User: My target is PurS, a subunit of phosphoribosylformylglycinamidine synthase from Pseudomonadota, and my binder is a nanobody.

Target sequence: MKVRIYVMPRKEVLDPQGKAIMSSLSTLGFSNLQEVRQGKLLELTLAEQNTDKIADIVHEMCKKLLVNEIIEDYNFEIVQNT

Starting design: QVQLQESGGGLVQAGDSLRLSCAASGRSISYLSMGWFRQAPGKEREFVAASGSRTEYADSVKGRFTISRNNAKNTVYLQMNSLKPEDTAVYYCVASLWYSSNYRHLLDESAYWGQGTQVTVSS

Predicted complex (target, then binder):
Amino acid sequence: MKVRIYVMPRKEVLDPQGKAIMSSLSTLGFSNLQEVRQGKLLELTLAEQNTDKIADIVHEMCKKLLVNEIIEDYNFEIVQNT
Amino acid sequence: QVQLQESGGGLVQAGDSLRLSCAASGRSISYLSMGWFRQAPGKEREFVAASGSRTEYADSVKGRFTISRNNAKNTVYLQMNSLKPEDTAVYYCVASLWYSSNYRHLLDESAYWGQGTQVTVSS
């Protein structure tokens, strides 16, 4: 099964990458920006078919490596290839 | 589009127990961060319990309340033991697509809220 994991900086945490992007876009003439926040998308292909087991595996991967829980939040979805 | 429906509230005496249920639809609770908040009349909403990547409890309910899940029924529970008059409130079930290290993300605008169930504890 394919899993998509979205990782974003927490709202209360400084995001220097988002600030740099917003500054650059403002210089390029995009004047109606209020905020830019940058995250990452991870796509995994897992051999597991049981969706409850997949959720447990994803949580462990996020806790151990994929997400810095001090500064980031995550969301995931299971995507089937039709 | 997650819909949440609480049940199990009522009037009880101090020292009694109640179990609240929150039935979810639209998404499996296996992919949801879930929690319970409560609001007494004239007061702000107060955190009670959360079940996400971790389980959290407010200090005022720790040891008395337990949050749990039944994924097969797509339902979250709040077991409330040793109830006190100060536990009187409307109890809300809350869900988020996002997982965080603490419960505060359940207060975000993207969170889904149930309609609430009244719990009244008489002395």

How does this design sit on the target?

Expert: The structures and binding effects discussed here are inferred by computation, not observed. Numbering is sequential along each chain, with no antibody scheme.

The binder's CDR3 lies against the target's strands. Its Trp98 rests on target Tyr6, Met8, Asp73, Tyr74 and Asn75, while its Tyr99 pairs backbones with target Tyr74. In CDR1, Tyr31 leans on target Phe76 and Ile78, and in CDR2, Arg54 forms a salt bridge with target Glu69.

User: What if the binder changes arginine 27 to isoleucine, serine 100 to glutamine and serine 101 to asparagine? Arg27 hydrogen-bonds to the target's Phe76 backbone, Ser100 to its Asp73, and Ser101 to its Arg10 and Glu69 backbone.

Expert: The variant comes out behind in the prediction, so the start remains the working design. No reliable pose emerges. Disrupted hydrogen bonds may be responsible, but the three effects cannot be separated.

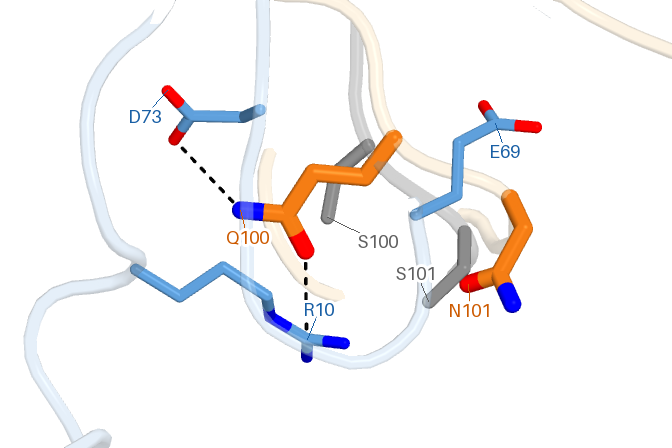
Serine 100 to glutamine and serine 101 to asparagine, old side chains gray and new orange, with target Arg10, Glu69 and Asp73 in blue. Throughout, dashed lines are the polar contacts of just the one model drawn; the text follows the consensus of the predictions, so the two can differ.

User: How about serine 28 to lysine, serine 30 to asparagine and leucine 97 to threonine? Ser28 has no steady partner, Ser30 hydrogen-bonds to target Asp52, and Leu97 grazes target Tyr74 and Asn75.

Expert: Predicted affinity rises, and this becomes the working design. Lys28 hydrogen-bonds to target Thr51 and forms a salt bridge with Asp52 beside it. Thr97 hydrogen-bonds to target Asn75, Asn30 makes only light contact, and binder Tyr31 now meets Thr51 and bonds to its backbone. A better hold on this acidic helix plausibly contributes, though the credit belongs to the set.

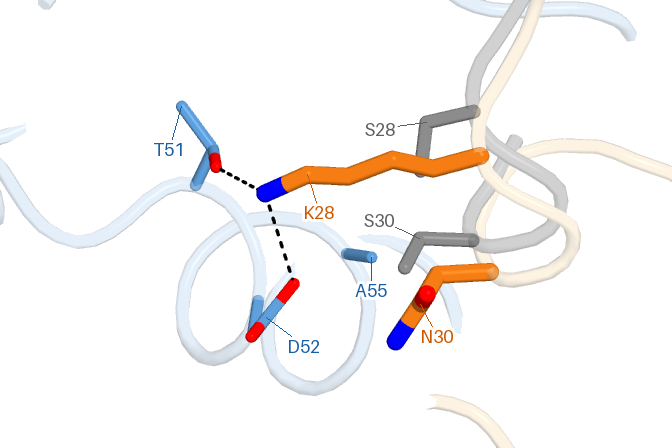
Serine 30 to asparagine and serine 28 to lysine, with target Thr51, Asp52 and Ala55.

User: From those contacts, what follows from lysine 28 to serine, asparagine 30 to serine and threonine 97 to serine?

Expert: The predicted effect is negative. Ser30 regains its bond to target Asp52, but the bonds from positions 28 and 97 vanish, and binder Tyr31 leaves target Thr51 and Ala55. The serines probably hold the helix less well. The working design keeps Lys28, Asn30 and Thr97.

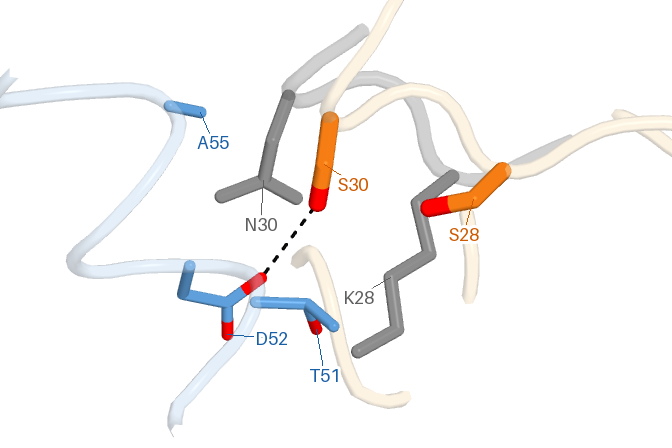
Asparagine 30 to serine and lysine 28 to serine, with target Thr51, Asp52 and Ala55.

User: Consider arginine 54 to glutamate, tyrosine 99 to isoleucine and serine 101 to aspartate. Arg54 pairs with target Glu69, Tyr99 rests on target His59, Tyr74 and Phe76, and Ser101 bonds to target Arg10 and Glu69.

Expert: Together they are predicted to be harmless, without a gain, and are not adopted. Glu54 faces Glu69's like charge, Ile99 loses Phe76, and Asp101 loses the serine's hydrogen bonds. Binder Asn30 gains contacts with target Ala55 and His59, which may compensate, but the contacts do not readily explain the tie.

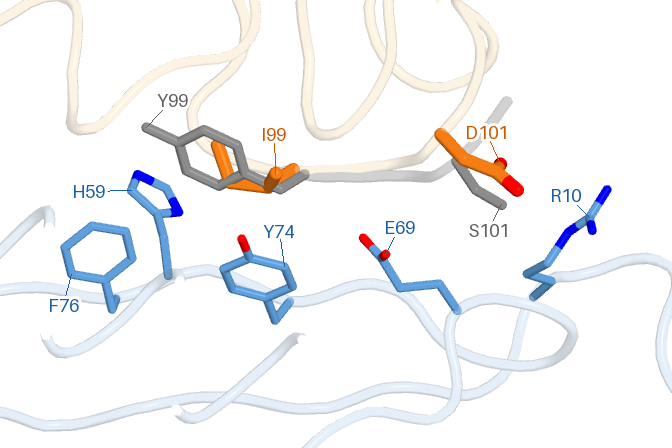
Tyrosine 99 to isoleucine and serine 101 to aspartate, with target Arg10, His59, Glu69, Tyr74 and Phe76.

User: And tyrosine 99 to valine alone, replacing that same ring?

Expert: Predicted affinity falls. Val99 keeps its packing and backbone bond with target Tyr74 but loses His59 and Phe76, probably because it is too short. Binder Tyr31 also shifts from target Thr51 toward Asp56 and His59.

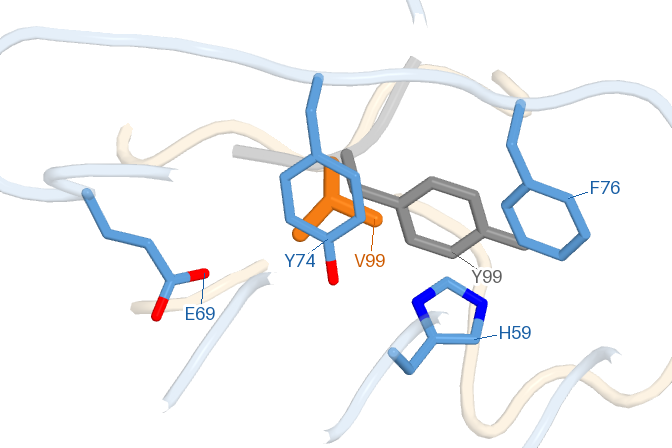
Tyrosine 99 to valine, with target His59, Glu69, Tyr74 and Phe76.

User: What about tyrosine 99 to glycine, at the same site?

Expert: This is predicted to be very harmful, and the binder cannot be placed with confidence. Glycine offers no side chain to the target's rings and may also loosen the loop.

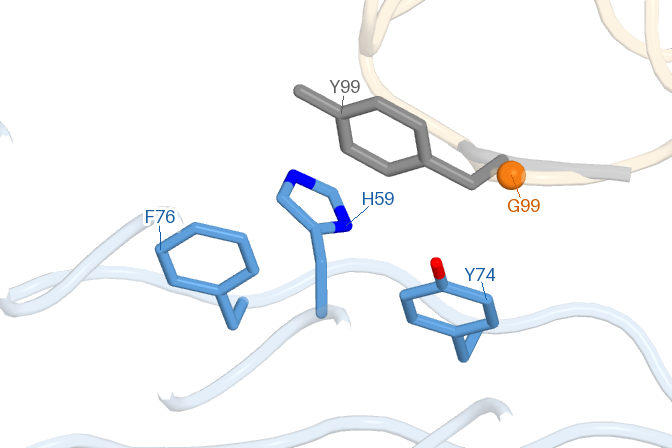
Tyrosine 99 to glycine, with target His59, Tyr74 and Phe76.

User: Binder Asp108 forms a salt bridge with target Lys11. What does aspartate 108 to glutamate do?

Expert: It comes out far behind in the prediction. Glu108 keeps the bridge and adds packing against Lys11, while binder Lys28 loses its bond to target Thr51. These small changes do not explain so large a drop.

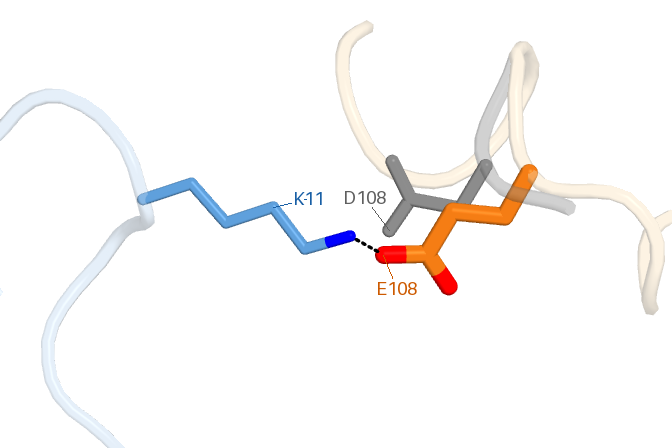
Aspartate 108 to glutamate, with target Lys11.

User: Binder Ser100 sits against target Asp73 and hydrogen-bonds to it. How does serine 100 to tyrosine fare?

Expert: Predicted affinity falls sharply. Tyr100 still touches Asp73 but without the bond. Binder Thr97 and Lys28 lose their bonds to target Asn75 and Thr51, and binder Trp98 leaves target Tyr6. The bulky ring likely unseats the loop.

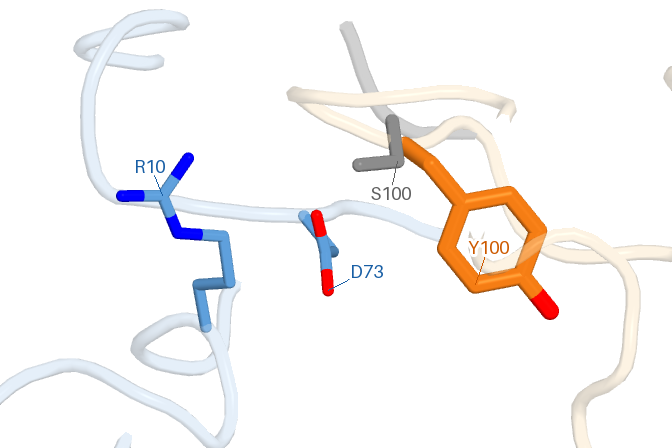
Serine 100 to tyrosine, with target Arg10 and Asp73.

User: Suppose we combine threonine 97 to proline, tryptophan 98 to glutamine and tyrosine 99 to glutamine. Thr97 bonds to target Asn75, and the two aromatics cover the target's strands and His59.

Expert: The predicted effect is strongly negative, with no dependable pose. Losing both aromatics probably strips away much of the packing, and proline may distort the backbone, but their shares are unknown.

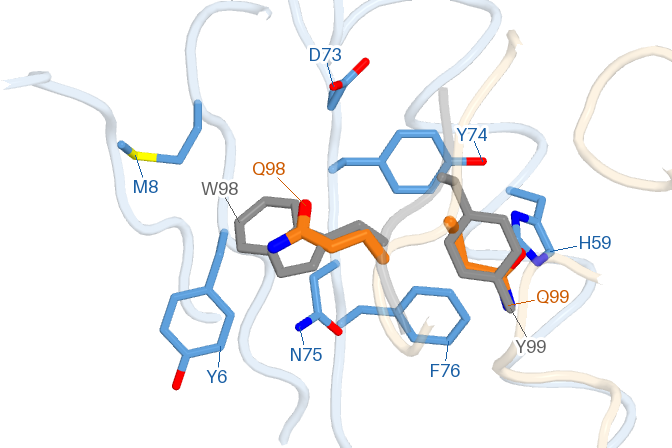
Tyrosine 99 to glutamine and tryptophan 98 to glutamine, overlaid on the working design's pose near target Tyr6, Met8, His59, Tyr74 and Phe76.

User: Binder Ser53 only brushes target Lys63, Glu69 and Tyr74. What about serine 53 to glycine?

Expert: It is predicted to be harmful. The binder takes a different pose, with Gly53 lightly touching target Asp52, Ala55 and Asp56. Serine may help maintain the shape of CDR2 despite its sparse contacts.

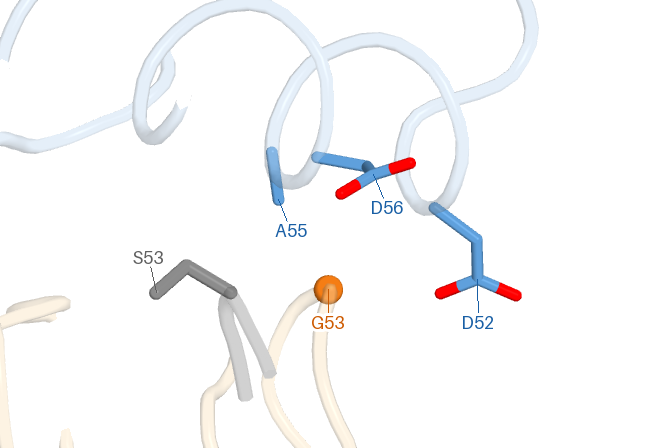
Serine 53 to glycine, with the working design overlaid on the variant's pose near target Asp52, Ala55 and Asp56.

User: What does tyrosine 99 to phenylalanine do against target His59, Tyr74 and Phe76?

Expert: It is predicted to be helpful and joins the working design. Phe99 retains those contacts and the backbone bond, while binder Asn30 gains packing against target Ala55 and a backbone hydrogen bond to target His59. The ring seems to be what this largely aromatic site uses, and dropping the hydroxyl may spare the cost of burying a polar group.

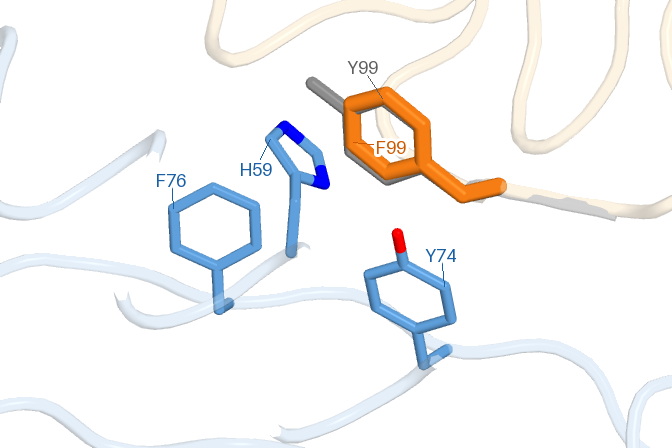
Tyrosine 99 to phenylalanine, with target His59, Tyr74 and Phe76.

User: Take threonine 97 to asparagine, tryptophan 98 to glutamate and asparagine 102 to aspartate. Thr97 bonds to target Asn75, Trp98 spans target Tyr6, Met8 and Asp73 through Asn75, and Asn102 rests on target Arg10.

Expert: The variant lands far behind in the prediction, and its placement is uncertain. Exchanging a broad ring for a negative charge near Asp73 is a plausible cause, though that substitution is not isolated.

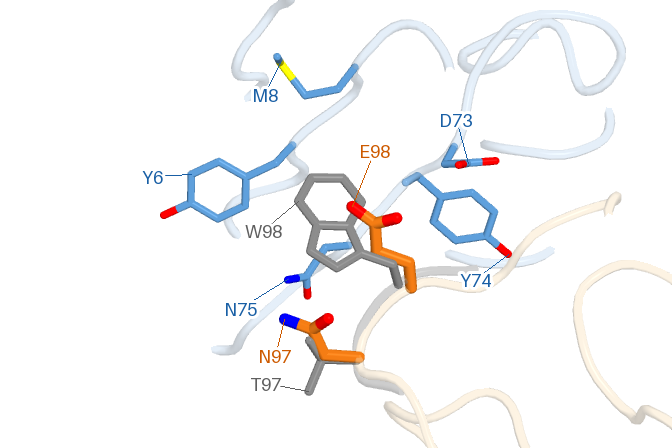
Tryptophan 98 to glutamate and threonine 97 to asparagine, overlaid on the working design's pose near target Tyr6, Met8, Asp73, Tyr74 and Asn75.

User: And threonine 97 to asparagine by itself, opposite target Asn75?

Expert: Predicted affinity holds about level, and Thr97 stays. Asn97 merely skims target Tyr74 and Asn75, so the hydrogen bond appears dispensable. This points toward position 98, 102 or both in the previous variant.

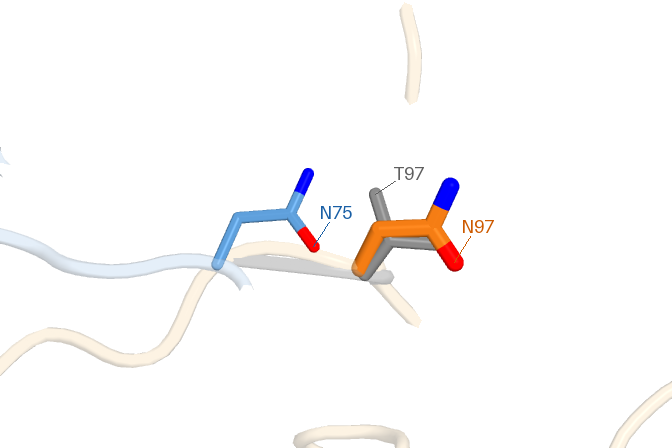
Threonine 97 to asparagine, with target Asn75.

User: What about serine 101 to aspartate alone? The serine bonds to the target's Arg10 and Glu69 backbone.

Expert: The predicted effect is negative. Asp101 still touches Glu69 but loses those bonds, although binder Ser53 gains one to Glu69. A carboxylate cannot donate a hydrogen bond as serine does, and Glu69 may repel it.

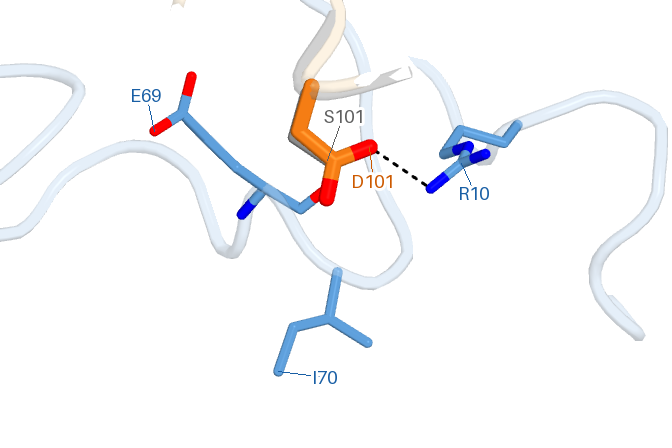
Serine 101 to aspartate, with target Arg10, Glu69 and Ile70.

User: Binder Phe99 lies against target His59, Tyr74 and Phe76. How does phenylalanine 99 to leucine compare?

Expert: Predicted affinity falls steeply. Leu99 keeps His59 and Tyr74 but misses Phe76, and binder Lys28 and Asn30 lose their hydrogen bonds to target Thr51 and Asp52. A flat ring probably fills the site better. Still, the isoleucine variant also misses Phe76 and ties, alongside other substitutions, so that contact may not be the whole explanation.

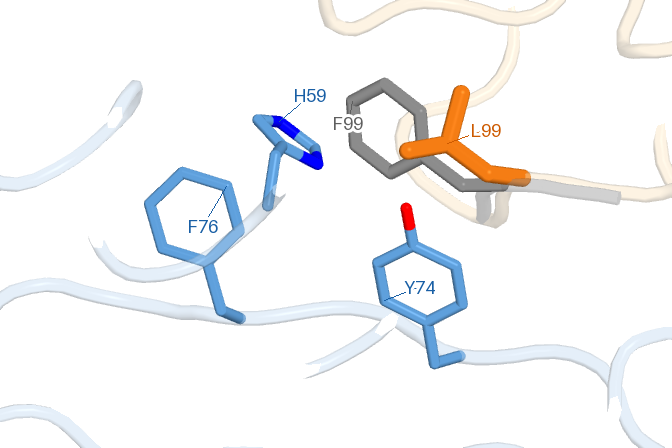
Phenylalanine 99 to leucine, with target His59, Tyr74 and Phe76.

User: Binder Asn30 now bonds to target Asp52 and His59 and touches Ala55 between them. What about asparagine 30 to arginine?

Expert: It is predicted to be harmless but no better, so Asn30 stays. Arg30 forms salt bridges with target Asp52 and Asp56 and retains the Ala55 and His59 contacts. The cost of desolvating and ordering a long charged side chain may cancel the attraction.

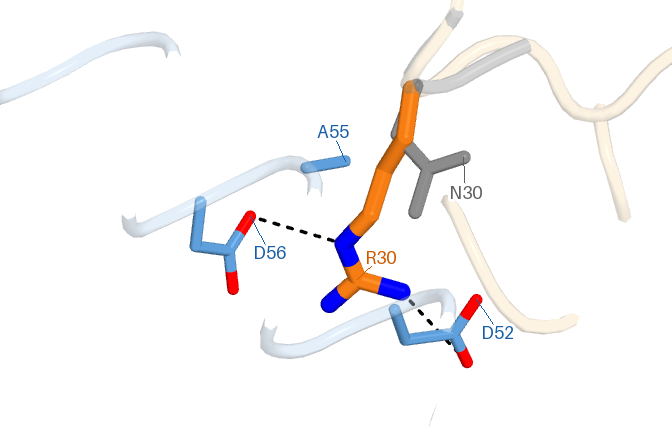
Asparagine 30 to arginine, with target Asp52, Ala55 and Asp56.

User: Which design is best overall?

Expert: It carries serine 28 to lysine, serine 30 to asparagine, leucine 97 to threonine and tyrosine 99 to phenylalanine. It comes out far ahead of the start in the prediction, with moderate confidence in its interface.

Final design: QVQLQESGGGLVQAGDSLRLSCAASGRKINYLSMGWFRQAPGKEREFVAASGSRTEYADSVKGRFTISRNNAKNTVYLQMNSLKPEDTAVYYCVASTWFSSNYRHLLDESAYWGQGTQVTVSS

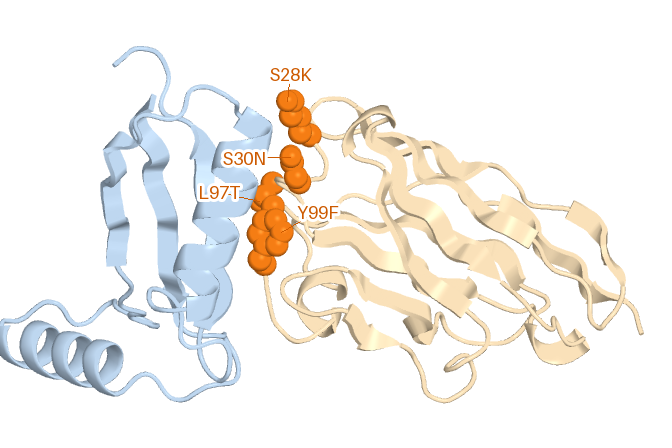
The whole final complex, target pale blue and binder pale orange, with side chains that differ from the start as orange spheres.

User: What does this target want from a binder?

Expert: The predictions favor an aromatic core in CDR3. Binder Phe99 meets target His59, Tyr74 and Phe76, while binder Trp98 covers the neighbouring strands, though its importance is inferred only from combined substitutions. Beside them, small hydroxyl side chains at 100 and 101 suit target Asp73, Arg10 and the Glu69 backbone. Binder Lys28, Asn30 and Thr97 are favored as a group, engaging the acidic helix and target Asn75, with some latitude at 30 and 97.

The predictions disfavor lone swaps to small or aliphatic residues at 99, bulk at 100, an isolated acidic substitution at 101, glycine at 53 and glutamate at 108. Extra salt bridges alone do not guarantee higher predicted affinity.